A nanobody on a cupin-domain protein, swap by swap

Our target is a cupin type-2 domain-containing protein from Eubacteriales, and the sequence shown may be one domain of it. Cupins are a large protein family built around a small beta-barrel. The binder is a nanobody of 126 residues. Everything here about structure or binding is computed; none of it has been measured at the bench.

Target sequence: MEIVNFLRQPAQIESVHGGEGLCRNCRVLGPESFDTPVRFLYYTVLPSGASFGEHTHGDDNEVYLVLEGSGLYSMNGEAASVEAGDVLINKPFAFHFLKNTGDSEMRVLVFEVYNR
Starting nanobody: QVQLVESGGGLVQAGGSLRLSCAASGRLDDNYVVGWFRQAPGKEREIVGAILIAPGGTYYADSVRGRVTISRDYAQNTVYLQMNSLKPEDTAVYYCAAVRVRRILKFTDPEEYDYWGQGTQVTVSS

The predicted pose of the binder on its target:
Amino acid sequence: MEIVNFLRQPAQIESVHGGEGLCRNCRVLGPESFDTPVRFLYYTVLPSGASFGEHTHGDDNEVYLVLEGSGLYSMNGEAASVEAGDVLINKPFAFHFLKNTGDSEMRVLVFEVYNR
Amino acid sequence: QVQLVESGGGLVQAGGSLRLSCAASGRLDDNYVVGWFRQAPGKEREIVGAILIAPGGTYYADSVRGRVTISRDYAQNTVYLQMNSLKPEDTAVYYCAAVRVRRILKFTDPEEYDYWGQGTQVTVSS
């Protein structure tokens, strides 16, 4: 049995994918915790105005779960306003970007599933 | 209500560069997308690229990727399209357009945009 409380894990203060501002970025679980092709699970806190920089992935899905806050998301040729409770699915090879456009912290869980 | 005015079009030789400007009346808040479109004679209007006014998000169509850059001047409420290494097939009327992001927006689709400029002609000679 493996139990990890992501609210109590240490975080690195860093830029995510060359985005604006510095985020609290916590690698909660790595691939060693999974028997399926889940690469990792991160918990990331974006201060107001911070962003994940525009980037692409390989042959995988990356999922953002917005726990708190609001922002602007884009993937390829689409954009959306996002809020707490939204689940954002980054498709394989898609360019994508996420920014906290609200006045408070945005809290996001991130995991990635690769194709074998 | 937003009004858009393009400028900077003209005649240029192949391999040259042009910078188009899109001046907006009123302030484009962080929830706007500005798209650059072009329409060549006998063709449908197509996306060139877009910028999410919240800084950090740009998109470029494959046909122009690596040759164009979209940027914004917040002080002058203006969006720029820098085009380099121009080719005769880049000849078209270029339009800027704006829309406030709804819940979900396909910003590559010209039908999504609420505000349009009048267009500016770019002619690339061989």

Numbering simply counts along each chain, not by an antibody scheme. The site on the target is mostly strand: L72, S74, E78, A79, A80, S81, V82, E83, D86, F97 and K99. Loop residues E20, E54, N76, G77 and T101 complete it. So we have a surface with several acidic side chains, some small residues, and a few greasy ones.

The starting nanobody is our first baseline. The model gives no dependable placement for it, so we can't yet say what its residues touch. Each mutant is built on the current baseline, and replaces it only if it is predicted to bind better. Try guessing each outcome before you reach it.

1. The first mutant has three swaps: A to S at position 54 and P to N at position 55, both in CDR2, and R to L at position 103 in CDR3. What the old residues touch is unknown. The mutant is predicted to bind worse, so the baseline stays. The new side chains have no trustworthy placement either. One possible reason is charge: leucine at 103 gives up a positive charge that could suit this acidic site, though the three swaps can't be separated.

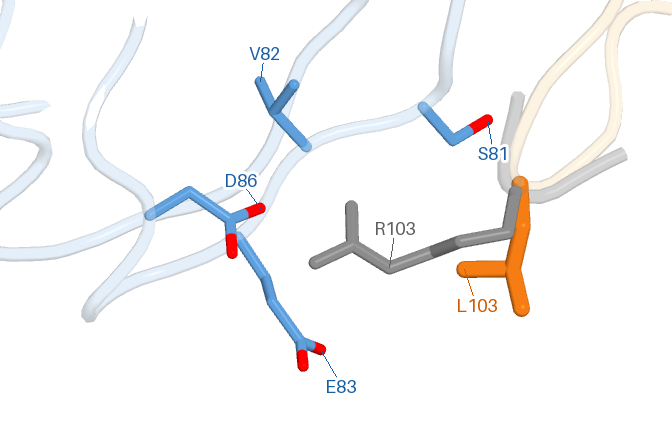
Close-up of R103L, with the old side chain in gray, the new one in orange, and target residues S81, V82, E83 and D86 in blue. Only one of the repeated predictions is pictured each time, with dashes for its possible hydrogen bonds; the discussion ignores those that don't recur across predictions.

2. Next come N to R at position 31 in CDR1 and L to F at position 105 in CDR3. Again, the old contacts are unknown. Together the swaps are predicted to be deleterious, and the baseline is unchanged. With no reliable contacts before or after, the model offers no explanation.

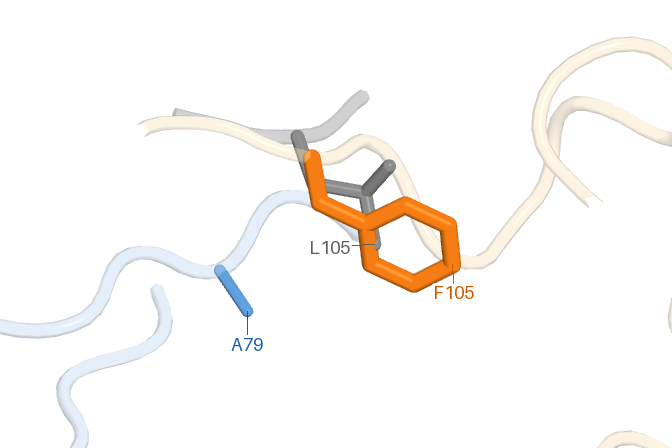
Close-up of L105F, with target residue A79.

3. This mutant carries N to I at position 31, P to R at position 55, and V to A at position 99, at the start of CDR3. The baseline still gives us no contacts to compare. Predicted binding is weaker, and we keep the baseline. The new residues can't be placed with confidence, so the cause stays open.

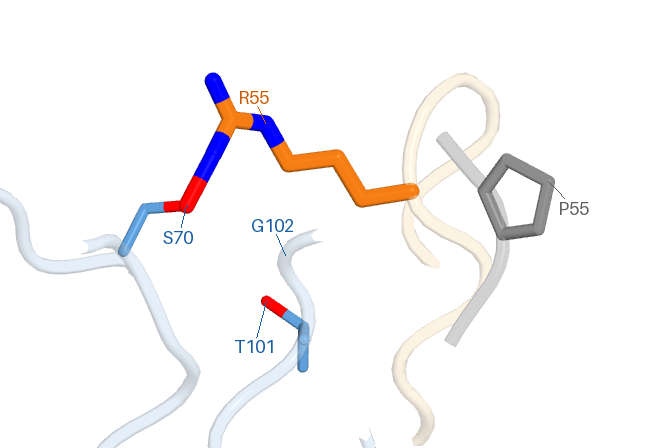
Close-up of P55R, with the old binder laid onto the new pose and target residues S70, T101 and G102.

4. Here we have G to L at position 57 in CDR2 and F to A at position 107 in CDR3, with the old contacts still unknown. The pair is expected to reduce affinity, so the baseline stands. No new contacts can be read. Alanine at 107 removes a large aromatic ring, which may cost buried surface, but leucine at 57 could equally be to blame.

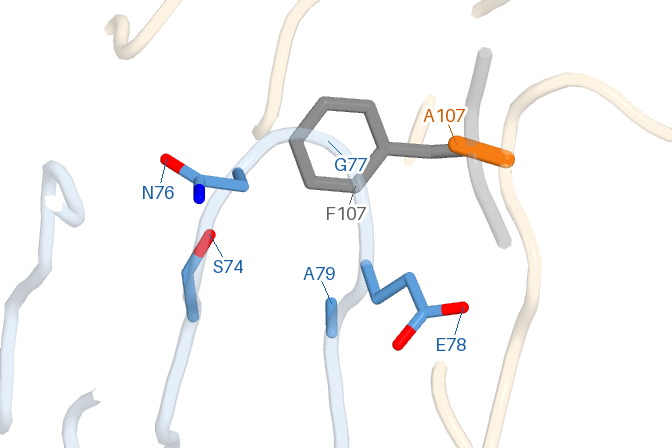
Close-up of F107A, with target residues S74, N76, G77, E78 and A79.

5. Now N to R at position 31 returns, this time with R to P at position 102 in CDR3. What N31 and R102 touch is unknown. This mutant is predicted to bind far better, and it becomes the baseline. We also get a placement: R31 lies against target T101, and the backbone of P102 hydrogen-bonds with target S81, including backbone-to-backbone pairing. The swap at 102 also removes one of several crowded positive charges in CDR3, which may help. The pair shares the credit.

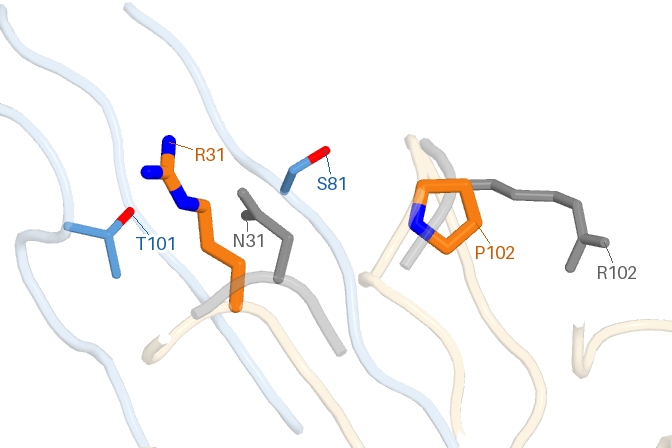
Close-up of R102P and N31R, with target residues S81 and T101.

6. On this new baseline, we make Y to L at position 59 in CDR2 and L to F at position 105. Y59 rests against target N76 and G77, while L105 pairs backbone to backbone with target A79. The result is a large predicted loss, and the baseline holds. The mutant has no dependable placement, so its contacts can't be listed. Leucine lacks tyrosine's ring and hydroxyl, so less contact at 59 is a possible reason, not a proven one.

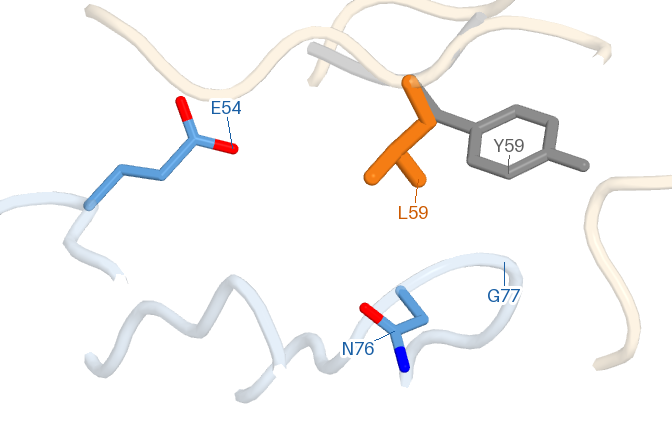
Close-up of Y59L, with the variant laid onto the earlier design's pose and target residues E54, N76 and G77.

7. This mutant repeats both of those swaps, Y to L at 59 and L to F at 105, and adds T to R at position 58. In the baseline, the backbone of T58 hydrogen-bonds to target E54; Y59 and L105 make the contacts we just described. The trio is predicted to be beneficial and becomes the baseline. R58 now forms a salt bridge with E54, L59 keeps only G77, and F105 keeps its pairing with A79. The G57 backbone gains a hydrogen bond to E54, although binder D30 now sits near target E20, a like charge. Since R58 is the only difference from the previous mutant, it accounts for the turnaround in that setting, probably through opposite charge.

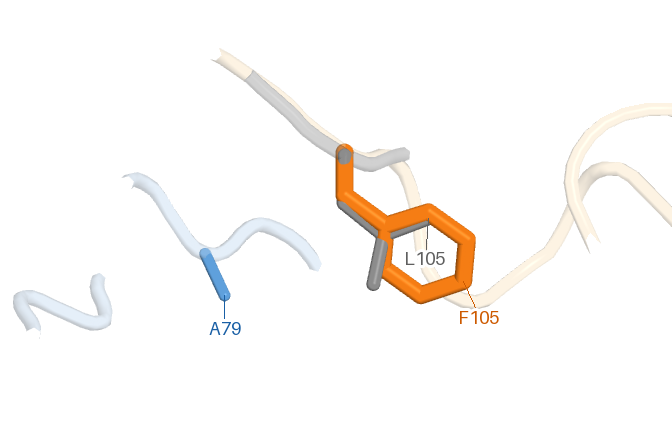
Close-up of L105F, with target residue A79.

8. The swaps are G to R at position 56 in CDR2 and P to W at position 102. G56 only grazes target E54 and F97, while the P102 backbone holds its hydrogen bonds with S81. Predicted binding is much weaker, and the baseline stays. No placement survives to show new contacts. Both newcomers are far bulkier than the residues they replace, so crowding is a fair guess.

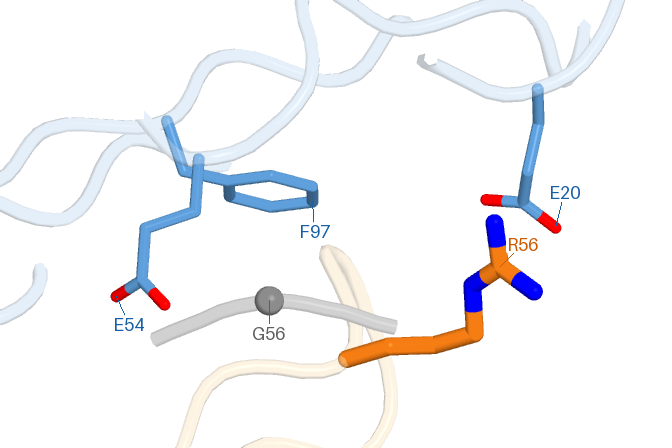
Close-up of G56R, with the variant laid onto the earlier design's pose and target residues E20, E54 and F97.

9. We turn to P to N at position 55, G to L at position 57, and V to Y at position 101 in CDR3. P55 sits against target E20, and the G57 backbone hydrogen-bonds to E54. V101 nestles against target L72, A79 and A80, and its backbone hydrogen-bonds to S81. This mutant is predicted to bind far worse, so it is not carried forward. Its contacts can't be read reliably. Tyrosine is larger and more polar than valine, which may suit that greasy patch poorly, but the other two swaps may contribute.

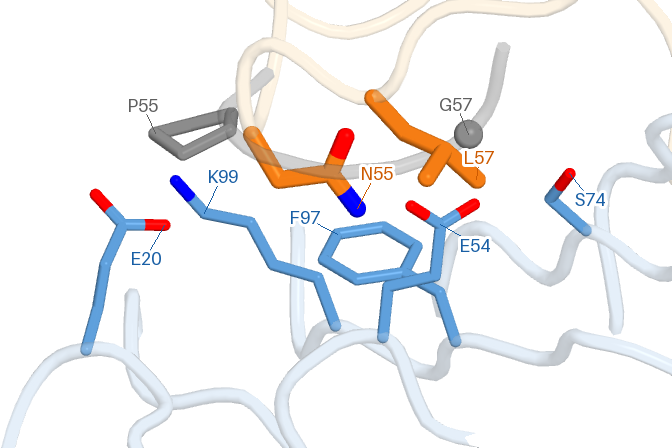
Close-up of G57L and P55N, with the variant laid onto the earlier design's pose and target residues E20, E54, S74, F97 and K99.

10. Three swaps again: G to L at position 57, R to N at position 103, and I to M at position 104 in CDR3. The G57 backbone bonds to E54, and I104 lightly brushes target A79 and A80. R103 does more: its backbone pairs with that of S81, its side chain hydrogen-bonds to the S81 backbone, and it forms a salt bridge with target D86. The trio is expected to reduce affinity severely, and the baseline remains. There is no reliable new placement. Asparagine is uncharged and can't replace the salt bridge, a likely part of the loss.

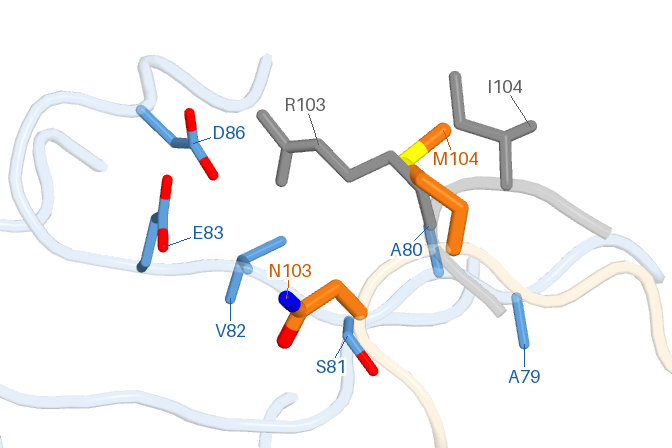
Close-up of R103N and I104M, with target residues A79, A80, S81, V82, E83 and D86.

11. This mutant combines R to S at position 31, G to L at position 56, and I to S at position 104. R31 lies against T101, G56 makes its slight contact with E54 and F97, and I104 makes its light one with A79 and A80. The combination is predicted to be strongly deleterious; we return to the baseline. Again, no new contacts can be trusted. Serine is smaller than either arginine or isoleucine, so lost contact surface may matter, though leucine at 56 is also a suspect.

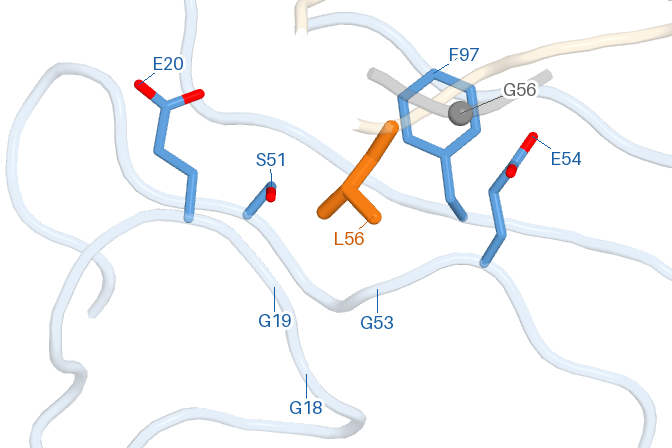
Close-up of G56L, with target residues G18, G19, E20, S51, G53, E54 and F97.

12. Here CDR3 takes R to Y at position 103, F to A at position 105, and F to P at position 107. R103 has its S81 bonds and its salt bridge with D86. F105 pairs through its backbone with A79, and F107 does the same with target G77 while also covering G77, E78 and A79. A large loss in binding is predicted, and the baseline is kept. The mutant's contacts are unresolved. It gives up a positive charge and two aromatic rings at once, which could explain the loss without ranking the three.

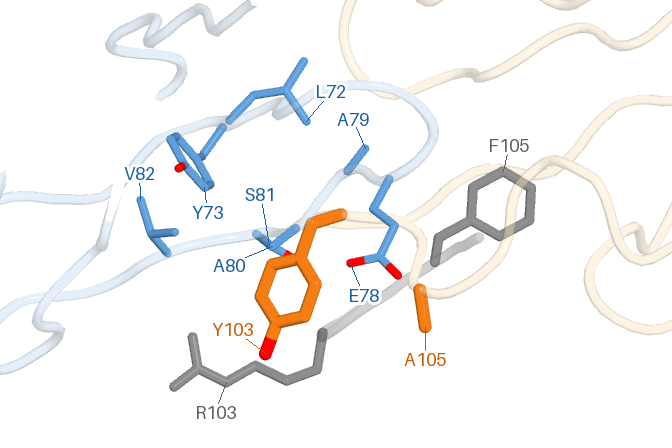
Close-up of R103Y and F105A, with the variant laid onto the earlier design's pose and target residues L72, Y73, E78, A79, A80, S81 and V82.

13. Now P to N at position 55 is paired with T to S at position 108 in CDR3. P55 sits against E20; T108 has no lasting contact with the target. The pair is predicted to be neutral, and the baseline is not replaced. N55 now makes only slight contact with target F97, and S108 still touches nothing steadily. The G56 backbone gains a hydrogen bond to target S74 as G57 loses its bond to E54, so gains and losses may roughly cancel.

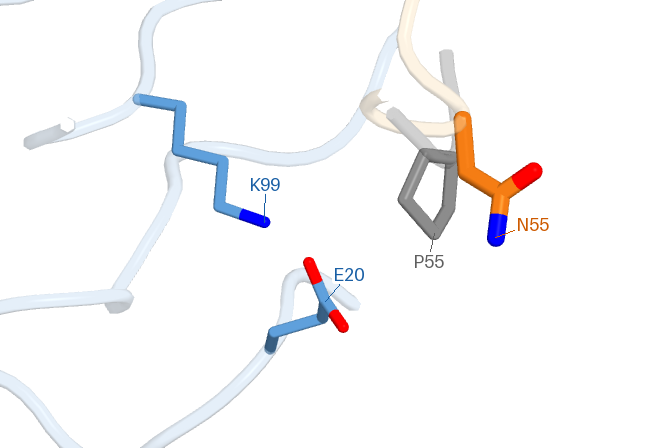
Close-up of P55N, with target residues E20 and K99.

14. This one has V to A at position 99, T to S at position 108, and E to Q at position 112, all in CDR3. None of the old residues has a steady contact with the target. Even so, the mutant is predicted to bind better, and it becomes the baseline. The new residues make no steady contact either. The contacts therefore don't explain the gain, and we can't say which swap brings it.

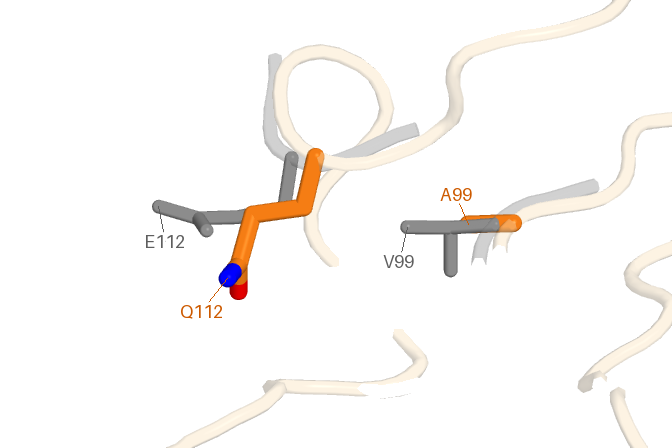
Close-up of V99A and E112Q, with no target residue close enough to be drawn.

15. The swaps are A to M at position 54, P to V at position 102, and F to I at position 105. A54 sits against F97, P102 holds S81 through its backbone, and F105 pairs with A79. Predicted binding is far weaker, so the baseline stays. M54 reaches L72, F97 and K99, V102 keeps a backbone bond to S81 but loses the backbone-to-backbone pairing, and I105 still pairs with A79. Elsewhere, binder L52 loses F97, G57 loses E54, and the D30–E20 like-charge contact disappears. The larger methionine may be pushing neighbors aside, although the three swaps remain entangled.

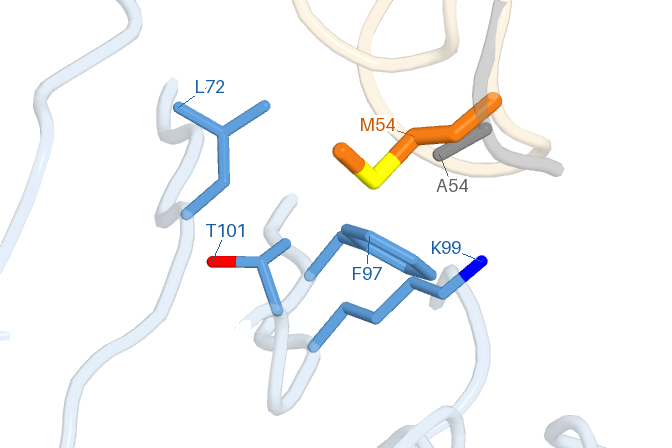
Close-up of A54M, with target residues L72, F97, K99 and T101.

The best design overall is therefore the mutant from paragraph 14, predicted to bind far better than the starting nanobody. It carries R31, R58, L59, A99, P102, F105, S108 and Q112.

Final nanobody: QVQLVESGGGLVQAGGSLRLSCAASGRLDDRYVVGWFRQAPGKEREIVGAILIAPGGRLYADSVRGRVTISRDYAQNTVYLQMNSLKPEDTAVYYCAAARVPRIFKFSDPEQYDYWGQGTQVTVSS

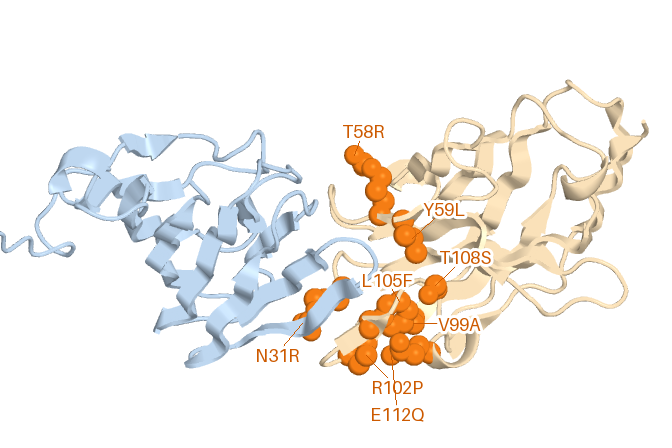
The whole final complex, with the target in pale blue, the binder in pale orange, and the side chains that differ from the start as orange spheres.

So what does this target want from a binder? The predictions favor a CDR3 that lines up along the target strand from G77 to S81, with help from CDR2.

At 103, they favor arginine, which reaches both S81 and D86; leucine, asparagine and tyrosine all appear in losing combinations. At 107, they favor a large aromatic, since alanine and proline both come with losses. Position 101 seems to want a modest greasy side chain like valine. Proline is the best choice seen at 102, where its backbone meets S81. Position 105 works mainly through its backbone, so its side chain matters less clearly.

In CDR2, the clearest lesson is a positive charge at 58, facing E54. Keep 54 small, and keep glycine at 56 and 57: every larger residue tried there arrives with a predicted loss, though never alone. Position 55 looks more forgiving, as asparagine is about neutral in one pairing. Arginine at 31 is a reasonable but less certain choice.

What to avoid, then, is bulk on the tight CDR2 turn, loss of positive charge opposite E54 or D86, and loss of the aromatic at 107. And leave room for swaps away from the interface: those at 99, 108 and 112 help as a set in the predictions, for reasons the contacts don't reveal.